The target is CyaY, a bacterial iron-sulfur cluster assembly protein. A nanobody binds in the model across its beta strands and neighbouring loops.

Target sequence: MNSHALDDSRYHTLADATFARIEQRLDDADLDFEVSGGVLTIEMDDGSKIILNRQPPVHEIWLAAKSGGFHFAWDGERWFSKRESASLDELLHRCIRLQGGPELGAP

Starting nanobody: EVKLVESGGGLVQPGGSLRLSCAASGSIFSFLEVGWYRQTPGKQRDLVADIRRGGETNYGDSVKGRFTISRDNTKNTVYLQMNSLKPEDTAVYYCYGNGLSRGAYWGQGTQVTVSS

Structure prediction before any mutation:
């Protein structure tokens, strides 16, 4: 296994751990969210949504928010978007704040 | 239920052109972005191009200057114009959409083969 690519098993392990951690952060911030079919949907007070889902075919996690759609790949330490020069945790927090949500605790 | 259907793949000689289409069964404006990934045997899918709802485009490094992504609002269709094709462009091309309703969608793929 070269260091640039994940195999499917490693991808799923990392993604599952990431989703569990994010769900805990959302719970800690008293945000309403639902998980169905591997998709995490955050319900914002203004009626908007933020959606986080797994993308196994590309070994990515995708985020959809009012501000846009974002793709994150594992870089060996974190889920990172080269296009946005930001981590998943940074962008999720930013999207929540832009849609009227609270500060999140540290990841 | 939104479905994405690719078309336009085929066999072409090096230096040739193809235009791929990705038609959505629902409104394409329900997606924050729509685009294309491609996959060669034994490799991960690579980003080819995407277009955001506001019109901003993004391209993978290996296709910049040769490929152009566009959309037709009246037909709910995204296009990928592929010019100056090379053997290394041979792949299955997958359309995708990333949206606020039910997350993201993938098409079934269309084969592009560039061979002399």
């Amino acid at each position: 296994m070269n260091s640039h690519a994940l195999d499917d098993s490693r991808y799923h392990t990392l993604a599952d751990a990431t989703f569990a951690r994010i769900e805990q952060r959302l719970d800690d911030a008293d945000l309403d969210f639902e998980v169905s079919g591997g998709v995490l949907t955050i319900e914002m007070d203004d009626g908007s949504k933020i959606i986080l889902n797994r993308q196994p075919p590309v070994h990515e996690i995708w985020l959809a928010a009012k501000s846009g759609g974002f793709h994150f790949a594992w870089d060996g330490e974190r889920w990172f978007s080269k296009r946005e020069s930001a981590s998943l945790d940074e962008l999720l927090h930013r999207c929540i704040r832009l849609q009227g949500g609270p500060e999140l605790g540290a990841p | 239920e939104v479905k994405l259907v690719e078309s336009g793949g085929g066999l072409v000689q090096p230096g040739g052109s193809l235009r791929l289409s990705c038609a959505a069964s629902g409104s394409i404006f329900s997606f924050l972005e729509v685009g294309w990934y491609r996959q060669t045997p034994g490799k991960q899918r690579d980003l080819v191009a995407d277009i955001r709802r506001g019109g901003e485009t993004n391209y993978g490094d290996s296709v910049k200057g040769r490929f152009t992504i566009s959309r037709d609002n009246t037909k709910n269709t995204v296009y990928l114009q592929m010019n100056s094709l090379k053997p290394e462009d041979t792949a299955v091309y997958y359309c995708y959409g990333n949206g606020l309703s039910r997350g993201a969608y993938w098409g079934q793929g269309t084969q592009v083969t560039v061979s002399s």

All structures and binding changes here come from computation, with nothing measured at the bench. Numbering is sequential along each chain, without an antibody scheme.

The site includes target Trp62 and His71 on the strands and target Arg83 in a loop. Each mutant alters the template, the best nanobody so far, and only improvements are carried forward.

## Mutant 1

Binder Gly99 grazes target Ile51 and Ala64, while binder Ala104 rests on target Trp62. Should G99M+A104R go into affinity maturation?

Result: No; it is predicted to undermine binding. Met99 gains nothing, and Arg104 lies against target Gln55 instead. Leaving the tryptophan may contribute to the loss.

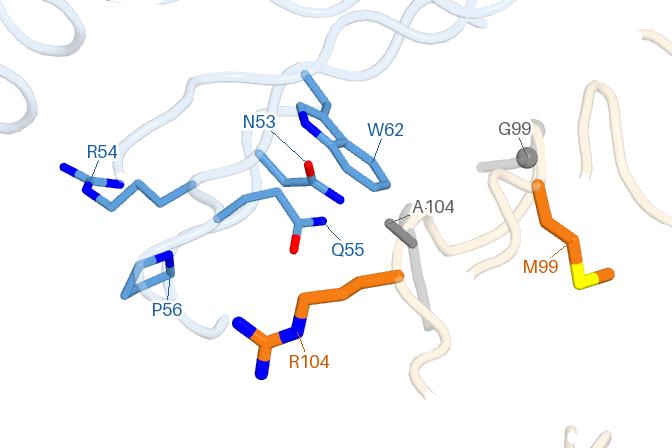
G99M+A104R near target Gln55 and Trp62, with old side chains gray, new ones orange and target residues blue. The close-ups each come from a single predicted structure, whose polar contacts are dashed; the discussion ignores those that don't recur across predictions.

## Mutant 2

Binder Glu56 forms a salt bridge with target Arg83; binder Asn98 and Ala104 touch target Trp62. How does E56K+N98S+A104T look for binding?

Result: Very poor; predicted binding deteriorates sharply. No reliable pose emerges, though Lys56 could repel the arginine that glutamate attracts.

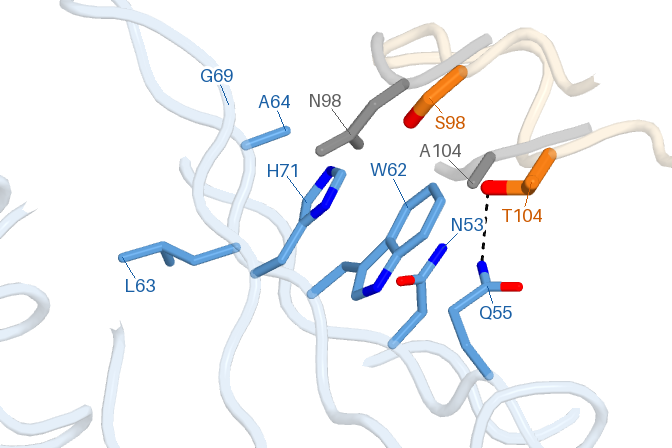
N98S+A104T near target Trp62.

## Mutant 3

Binder Glu33 hydrogen-bonds to target His71, binder Thr57 skims target Arg83, and binder Tyr96 lies against target Trp62 and His71. Is E33W+T57Q+Y96L expected to enhance or reduce affinity?

Result: It is expected to reduce it greatly. The nanobody cannot be placed with confidence, perhaps because two partners of the histidine change together.

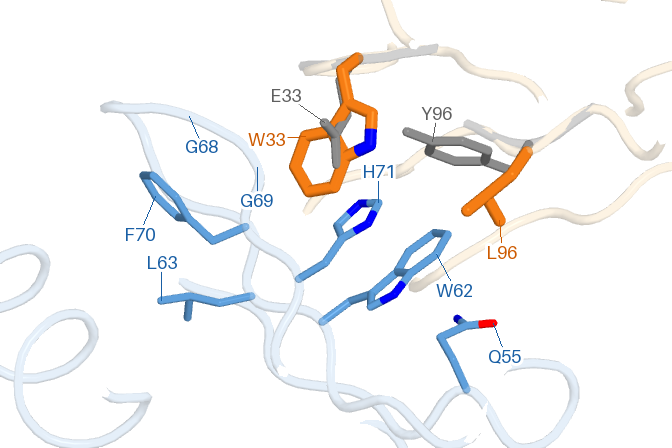
E33W+Y96L, laid onto the template's pose, near target Trp62 and His71.

## Mutant 4

Binder Arg52 bonds to the backbone of target Gly69 and pairs with target Glu84, but presses against the positive target Arg83. Does R52D outperform the template?

Result: Yes, it is predicted to bind better and becomes the template. Asp52 forms a salt bridge with target Arg83. Turning repulsion into attraction apparently outweighs both the lost bonds and the like charge of target Glu84 nearby.

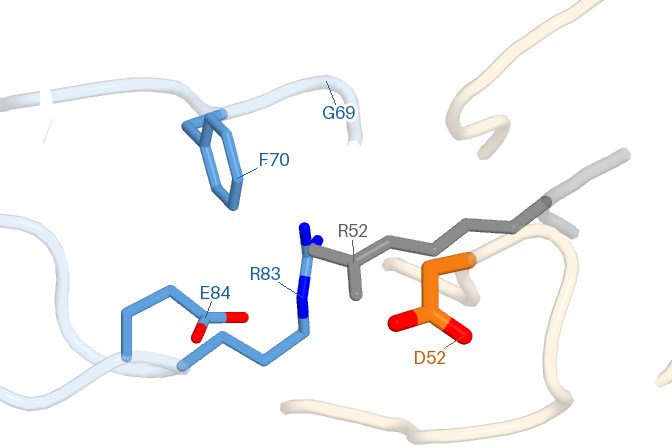
R52D near target Gly69, Arg83 and Glu84.

## Mutant 5

Binder Glu33 now pairs with target Arg83, binder Tyr59 makes a backbone hydrogen bond to target Lys82, and binder Tyr96 touches target Trp62. May I ask whether E33K+Y59A+Y96E is bad news?

Result: Yes, very bad news for predicted binding. Without a dependable pose, we can only suspect charge repulsion at Lys33 and the missing ring at Glu96.

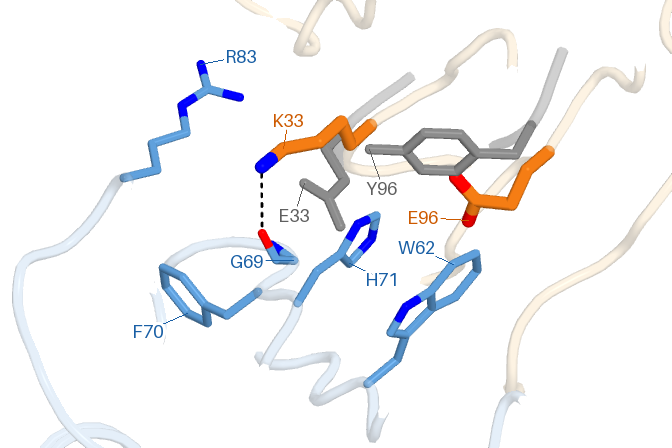
E33K+Y96E near target Trp62, His71 and Arg83.

## Mutant 6

Binder Glu56 touches target Arg83 close to the negative target Glu84. Binder Asn98 contacts target Trp62 and the backbone of target Leu63. Does the nanobody bind better with E56S+N98H?

Result: Yes, better in the model, and both join the template. Ser56 only brushes target Arg83, while His98 meets target Trp62 and Gly69. Less repulsion, the added ring, or both may help.

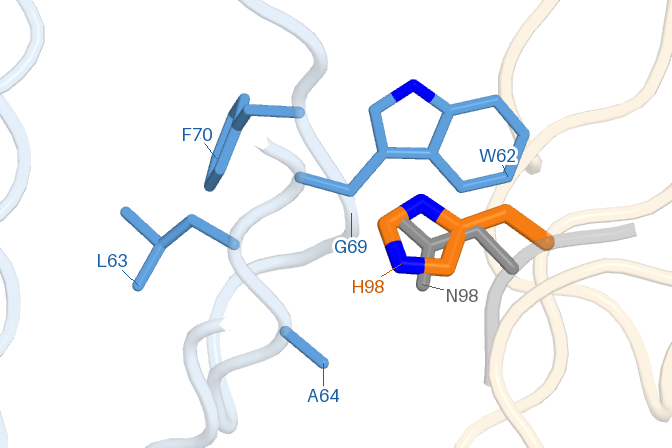
N98H near target Trp62, Leu63 and Gly69.

## Mutant 7

Binder Asn58 lies along target Lys82 and Arg83, and binder Tyr96 against target Trp62. Should N58W+Y96I go forward?

Result: No; modelled binding weakens. Both new residues keep the same partners, so those contacts do not explain the decline.

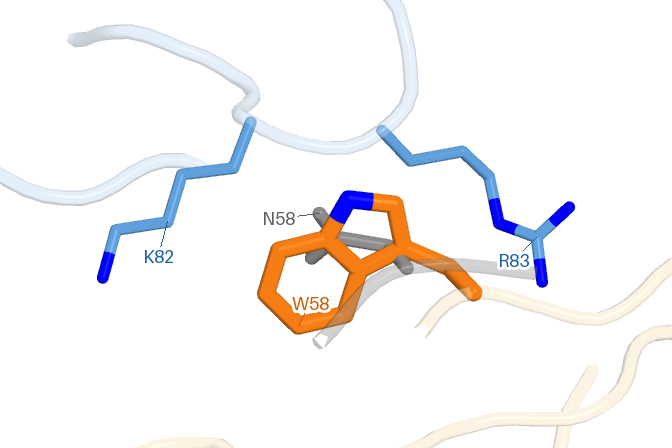
N58W beside target Lys82 and Arg83.

## Mutant 8

Binder Phe29 has no lasting target contact. Binder Glu33 touches target Gly69 and pairs with target Arg83, and binder Asn58 meets target Lys82 and Arg83. How does F29S+E33D+N58F look?

Result: Very promising; predicted binding improves greatly, giving a new template. Ser29 makes no steady contact, Asp33 hydrogen-bonds to target His71, and Phe58 keeps its predecessor's partners. Binder Tyr37 also gains a bond to that histidine. The shorter acid may fit better, and an aromatic ring suits long, positive side chains, but the credit cannot be divided.

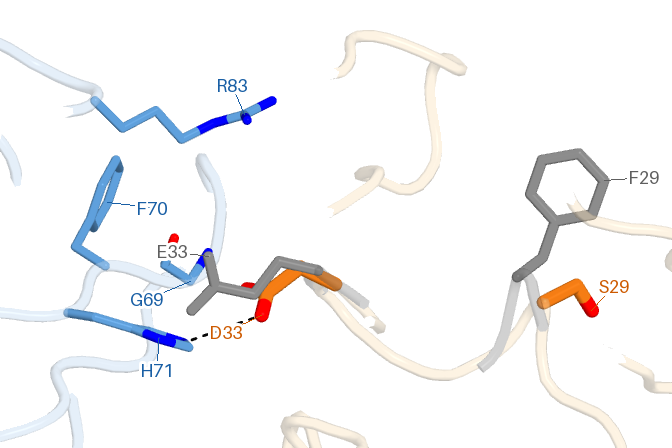
F29S+E33D, with target Gly69, His71 and Arg83.

## Mutant 9

Binder Asp33 and Ser56 hydrogen-bond to target His71 and Arg83 respectively; binder Ser101 grazes target Ile51. Should we expect D33G+S56Y+S101G to raise or lower affinity?

Result: A large drop is expected. Gly33 loses contact, while Tyr56 and Gly101 only skim the target. The missing hydrogen bonds are a likely cause.

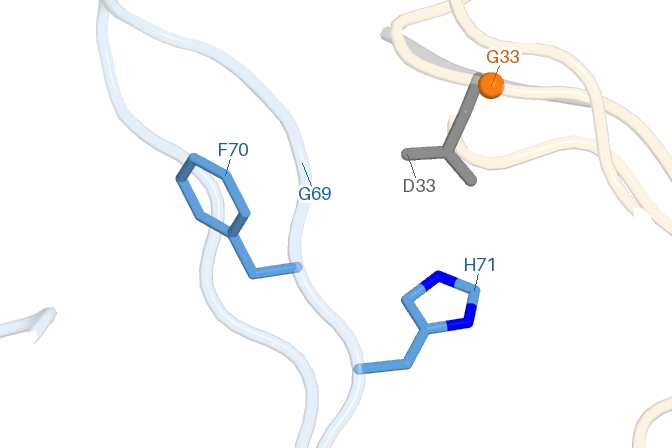
D33G near target His71.

## Mutant 10

Binder Ser101 scarcely reaches target Ile51. Does S101F outperform the template?

Result: No, they are predicted to perform alike, so serine stays. Phe101 settles against target Lys49 and Ile51, suggesting that extra contact here is worth little.

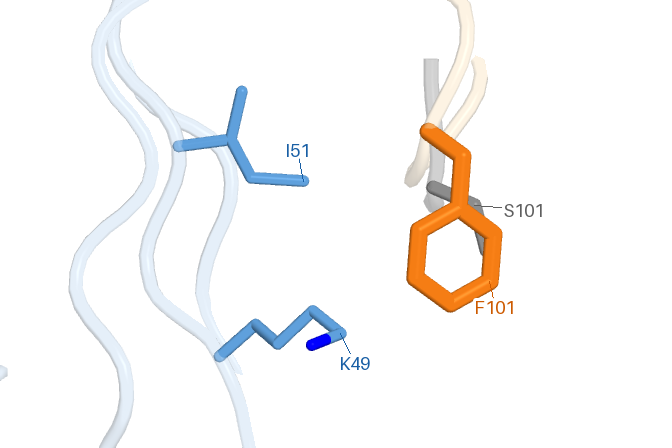
S101F beside target Lys49 and Ile51.

## Mutant 11

Binder Tyr96 touches target Trp62 and His71, and binder Gly103 brushes target Asn53. Is Y96L+G103Q bad news for binding?

Result: Yes, computed binding falls steeply. Leu96 keeps only the tryptophan, and Gln103 finds no steady partner. Binder Tyr37 and Trp106 also lose target Trp62, so the tyrosine at 96 may support a whole aromatic cluster.

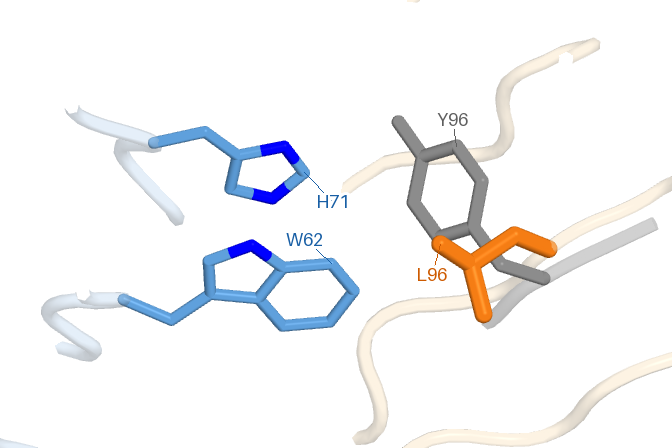
Y96L beside target Trp62 and His71.

## Mutant 12

Binder Leu32 covers target Ala64, Gly68 and Gly69. Binder His98 hydrogen-bonds to target His71 and, like binder Ala104, touches target Trp62. Is binding better with L32Y+H98I+A104K?

Result: No, it is predicted to be far worse. Tyr32 meets target Ala65 and Gly68, and Lys104 leaves the tryptophan. Ile98 makes broad contact, but neither it nor binder Asp33 bonds to target His71. Greasy contact may be a poor replacement for those bonds.

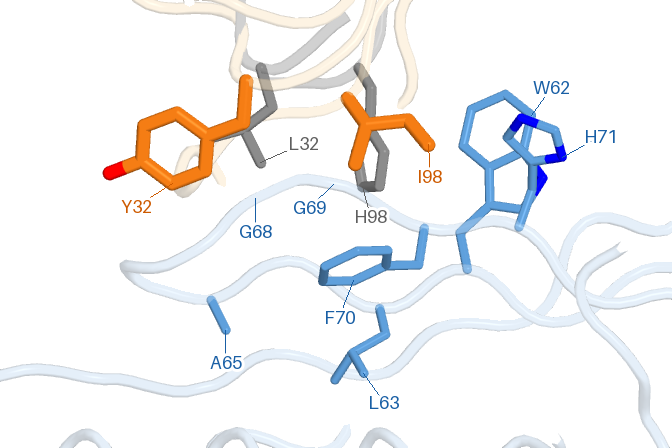
L32Y+H98I near target Trp62, Gly68 and His71.

## Mutant 13

Binder Gly97 grazes target Trp62, binder Ala104 rests on it, and binder Arg102 has no steady partner. Should G97L+R102L+A104N go into affinity maturation?

Result: Yes; it boosts predicted binding and becomes the template. Leu97 and Leu102 add no contacts, whereas Asn104 keeps the tryptophan and hydrogen-bonds to target Asn53. That bond is a plausible contributor, though never tested alone.

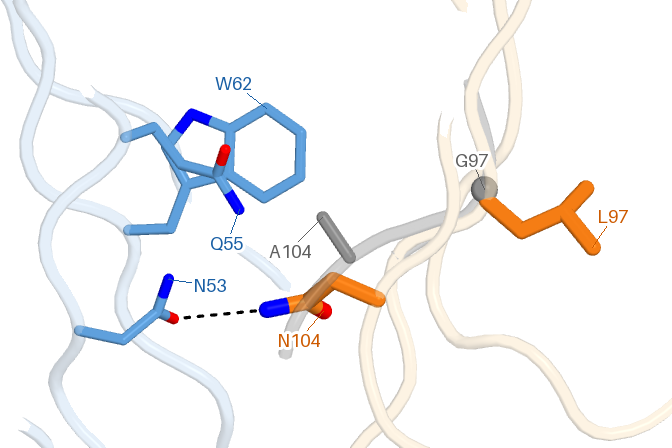
G97L+A104N near target Asn53 and Trp62.

## Mutant 14

Binder Leu32 still covers target Ala64, Gly68 and Gly69, and binder Gly99 just reaches that alanine. How does L32V+G99I look?

Result: Poor; modelled binding deteriorates. Val32 loses the alanine, Ile99 adds nothing, and hydrogen bonds to target Asn53 and Lys66 disappear. Shorter reach at 32 or a stiffer loop at 99 could be responsible.

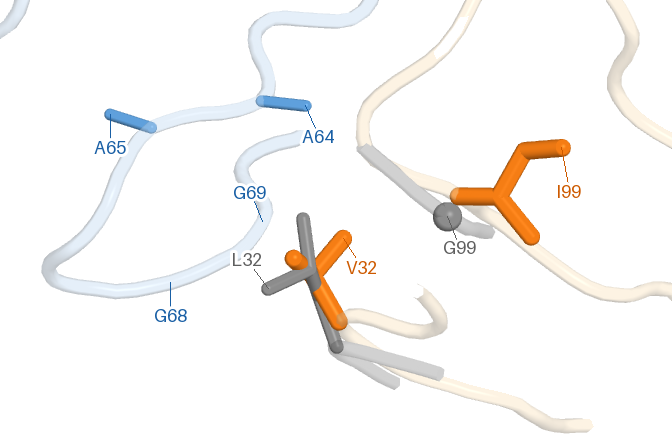
L32V+G99I near target Ala64, Gly68 and Gly69.

## Mutant 15

Binder Tyr96 and Asn104 share target Trp62 and also engage target His71 and Asn53 respectively. Is Y96G+N104G expected to enhance or reduce affinity?

Result: It is expected to reduce it sharply. Neither glycine holds the target firmly, and binder Tyr37 loses target Glu60 and Trp62. Removing both side chains probably hollows out the interface.

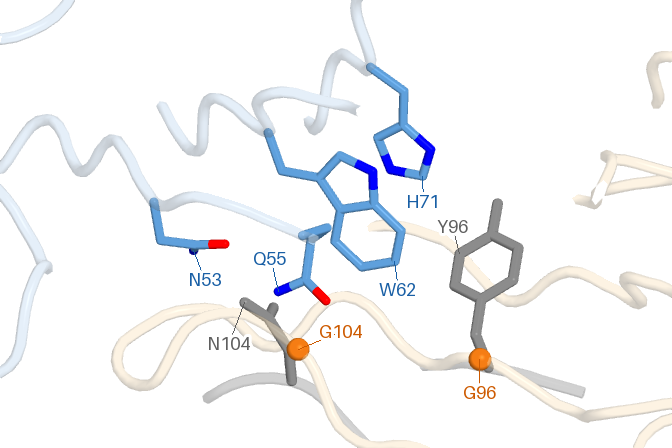
Y96G+N104G near target Asn53, Trp62 and His71.

## Mutant 16

Binder Arg53 bonds to the backbone of target Lys66; binder Tyr96 and His98 both engage target Trp62 and His71. Does R53T+Y96D+H98T outperform the template?

Result: No, it is predicted to underperform badly. No trustworthy pose results, possibly because two central rings are gone.

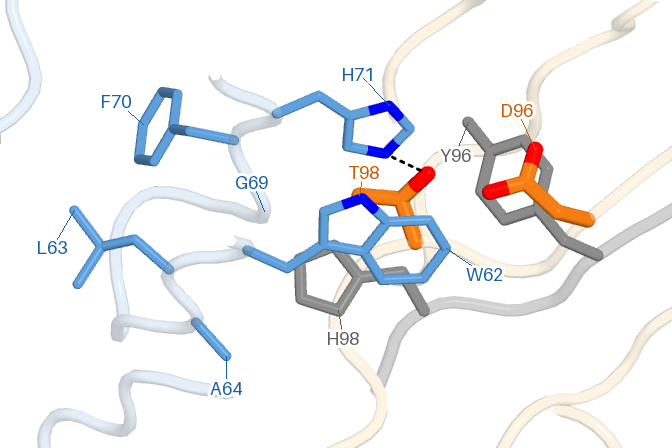
Y96D+H98T near target Trp62 and His71.

## Mutant 17

Binder Leu32 sits over target Ala64, Gly68 and Gly69, and binder Tyr96 against target Trp62 and His71. Might L32N+Y96K be bad news?

Result: Yes, predicted binding is far weaker. The pose is uncertain, but polar and charged replacements plausibly suit these packed positions poorly.

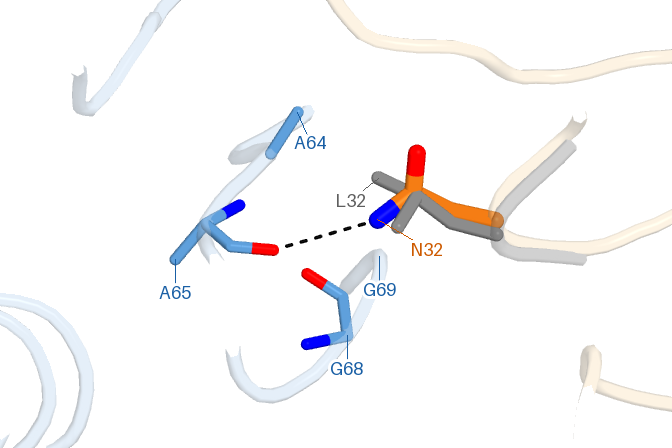
L32N near target Ala64, Gly68 and Gly69.

## What the target wants

The best design is mutant 13, which carries F29S+E33D+R52D+E56S+N58F+G97L+N98H+R102L+A104N and is predicted to bind far better than the start.

Final nanobody: EVKLVESGGGLVQPGGSLRLSCAASGSISSFLDVGWYRQTPGKQRDLVADIDRGGSTFYGDSVKGRFTISRDNTKNTVYLQMNSLKPEDTAVYYCYLHGLSLGNYWGQGTQVTVSS

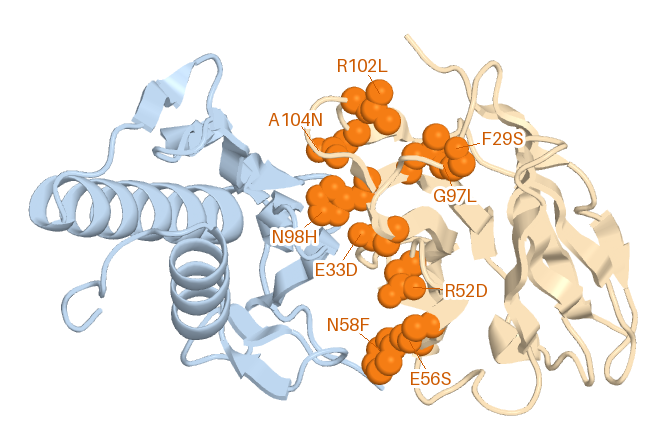
The final complex, with the target pale blue, the binder pale orange and side chains that differ from the start as orange spheres.

The predictions favor rings around target Trp62, supplied by binder Tyr37, Tyr96, His98 and Trp106, and hydrogen bonds to target His71 from binder Asp33, Tyr37 and His98. Near target Arg83 they favor an acidic patch, binder Asp50 and Asp52, flanked by small, neutral Ser56 and aromatic Phe58. Binder Leu32 and Leu100 cover the small residues around target Ala64, while binder Asn104 offers a compact polar partner for target Asn53.

They disfavor mutants that replace binder Tyr96, enlarge Gly99, change Leu32, or put positive charge at binder positions 33, 52, 56 or 104. Among these preferences only the one at 52 is isolated by a single substitution; the rest are inferred from combined changes and modelled contacts.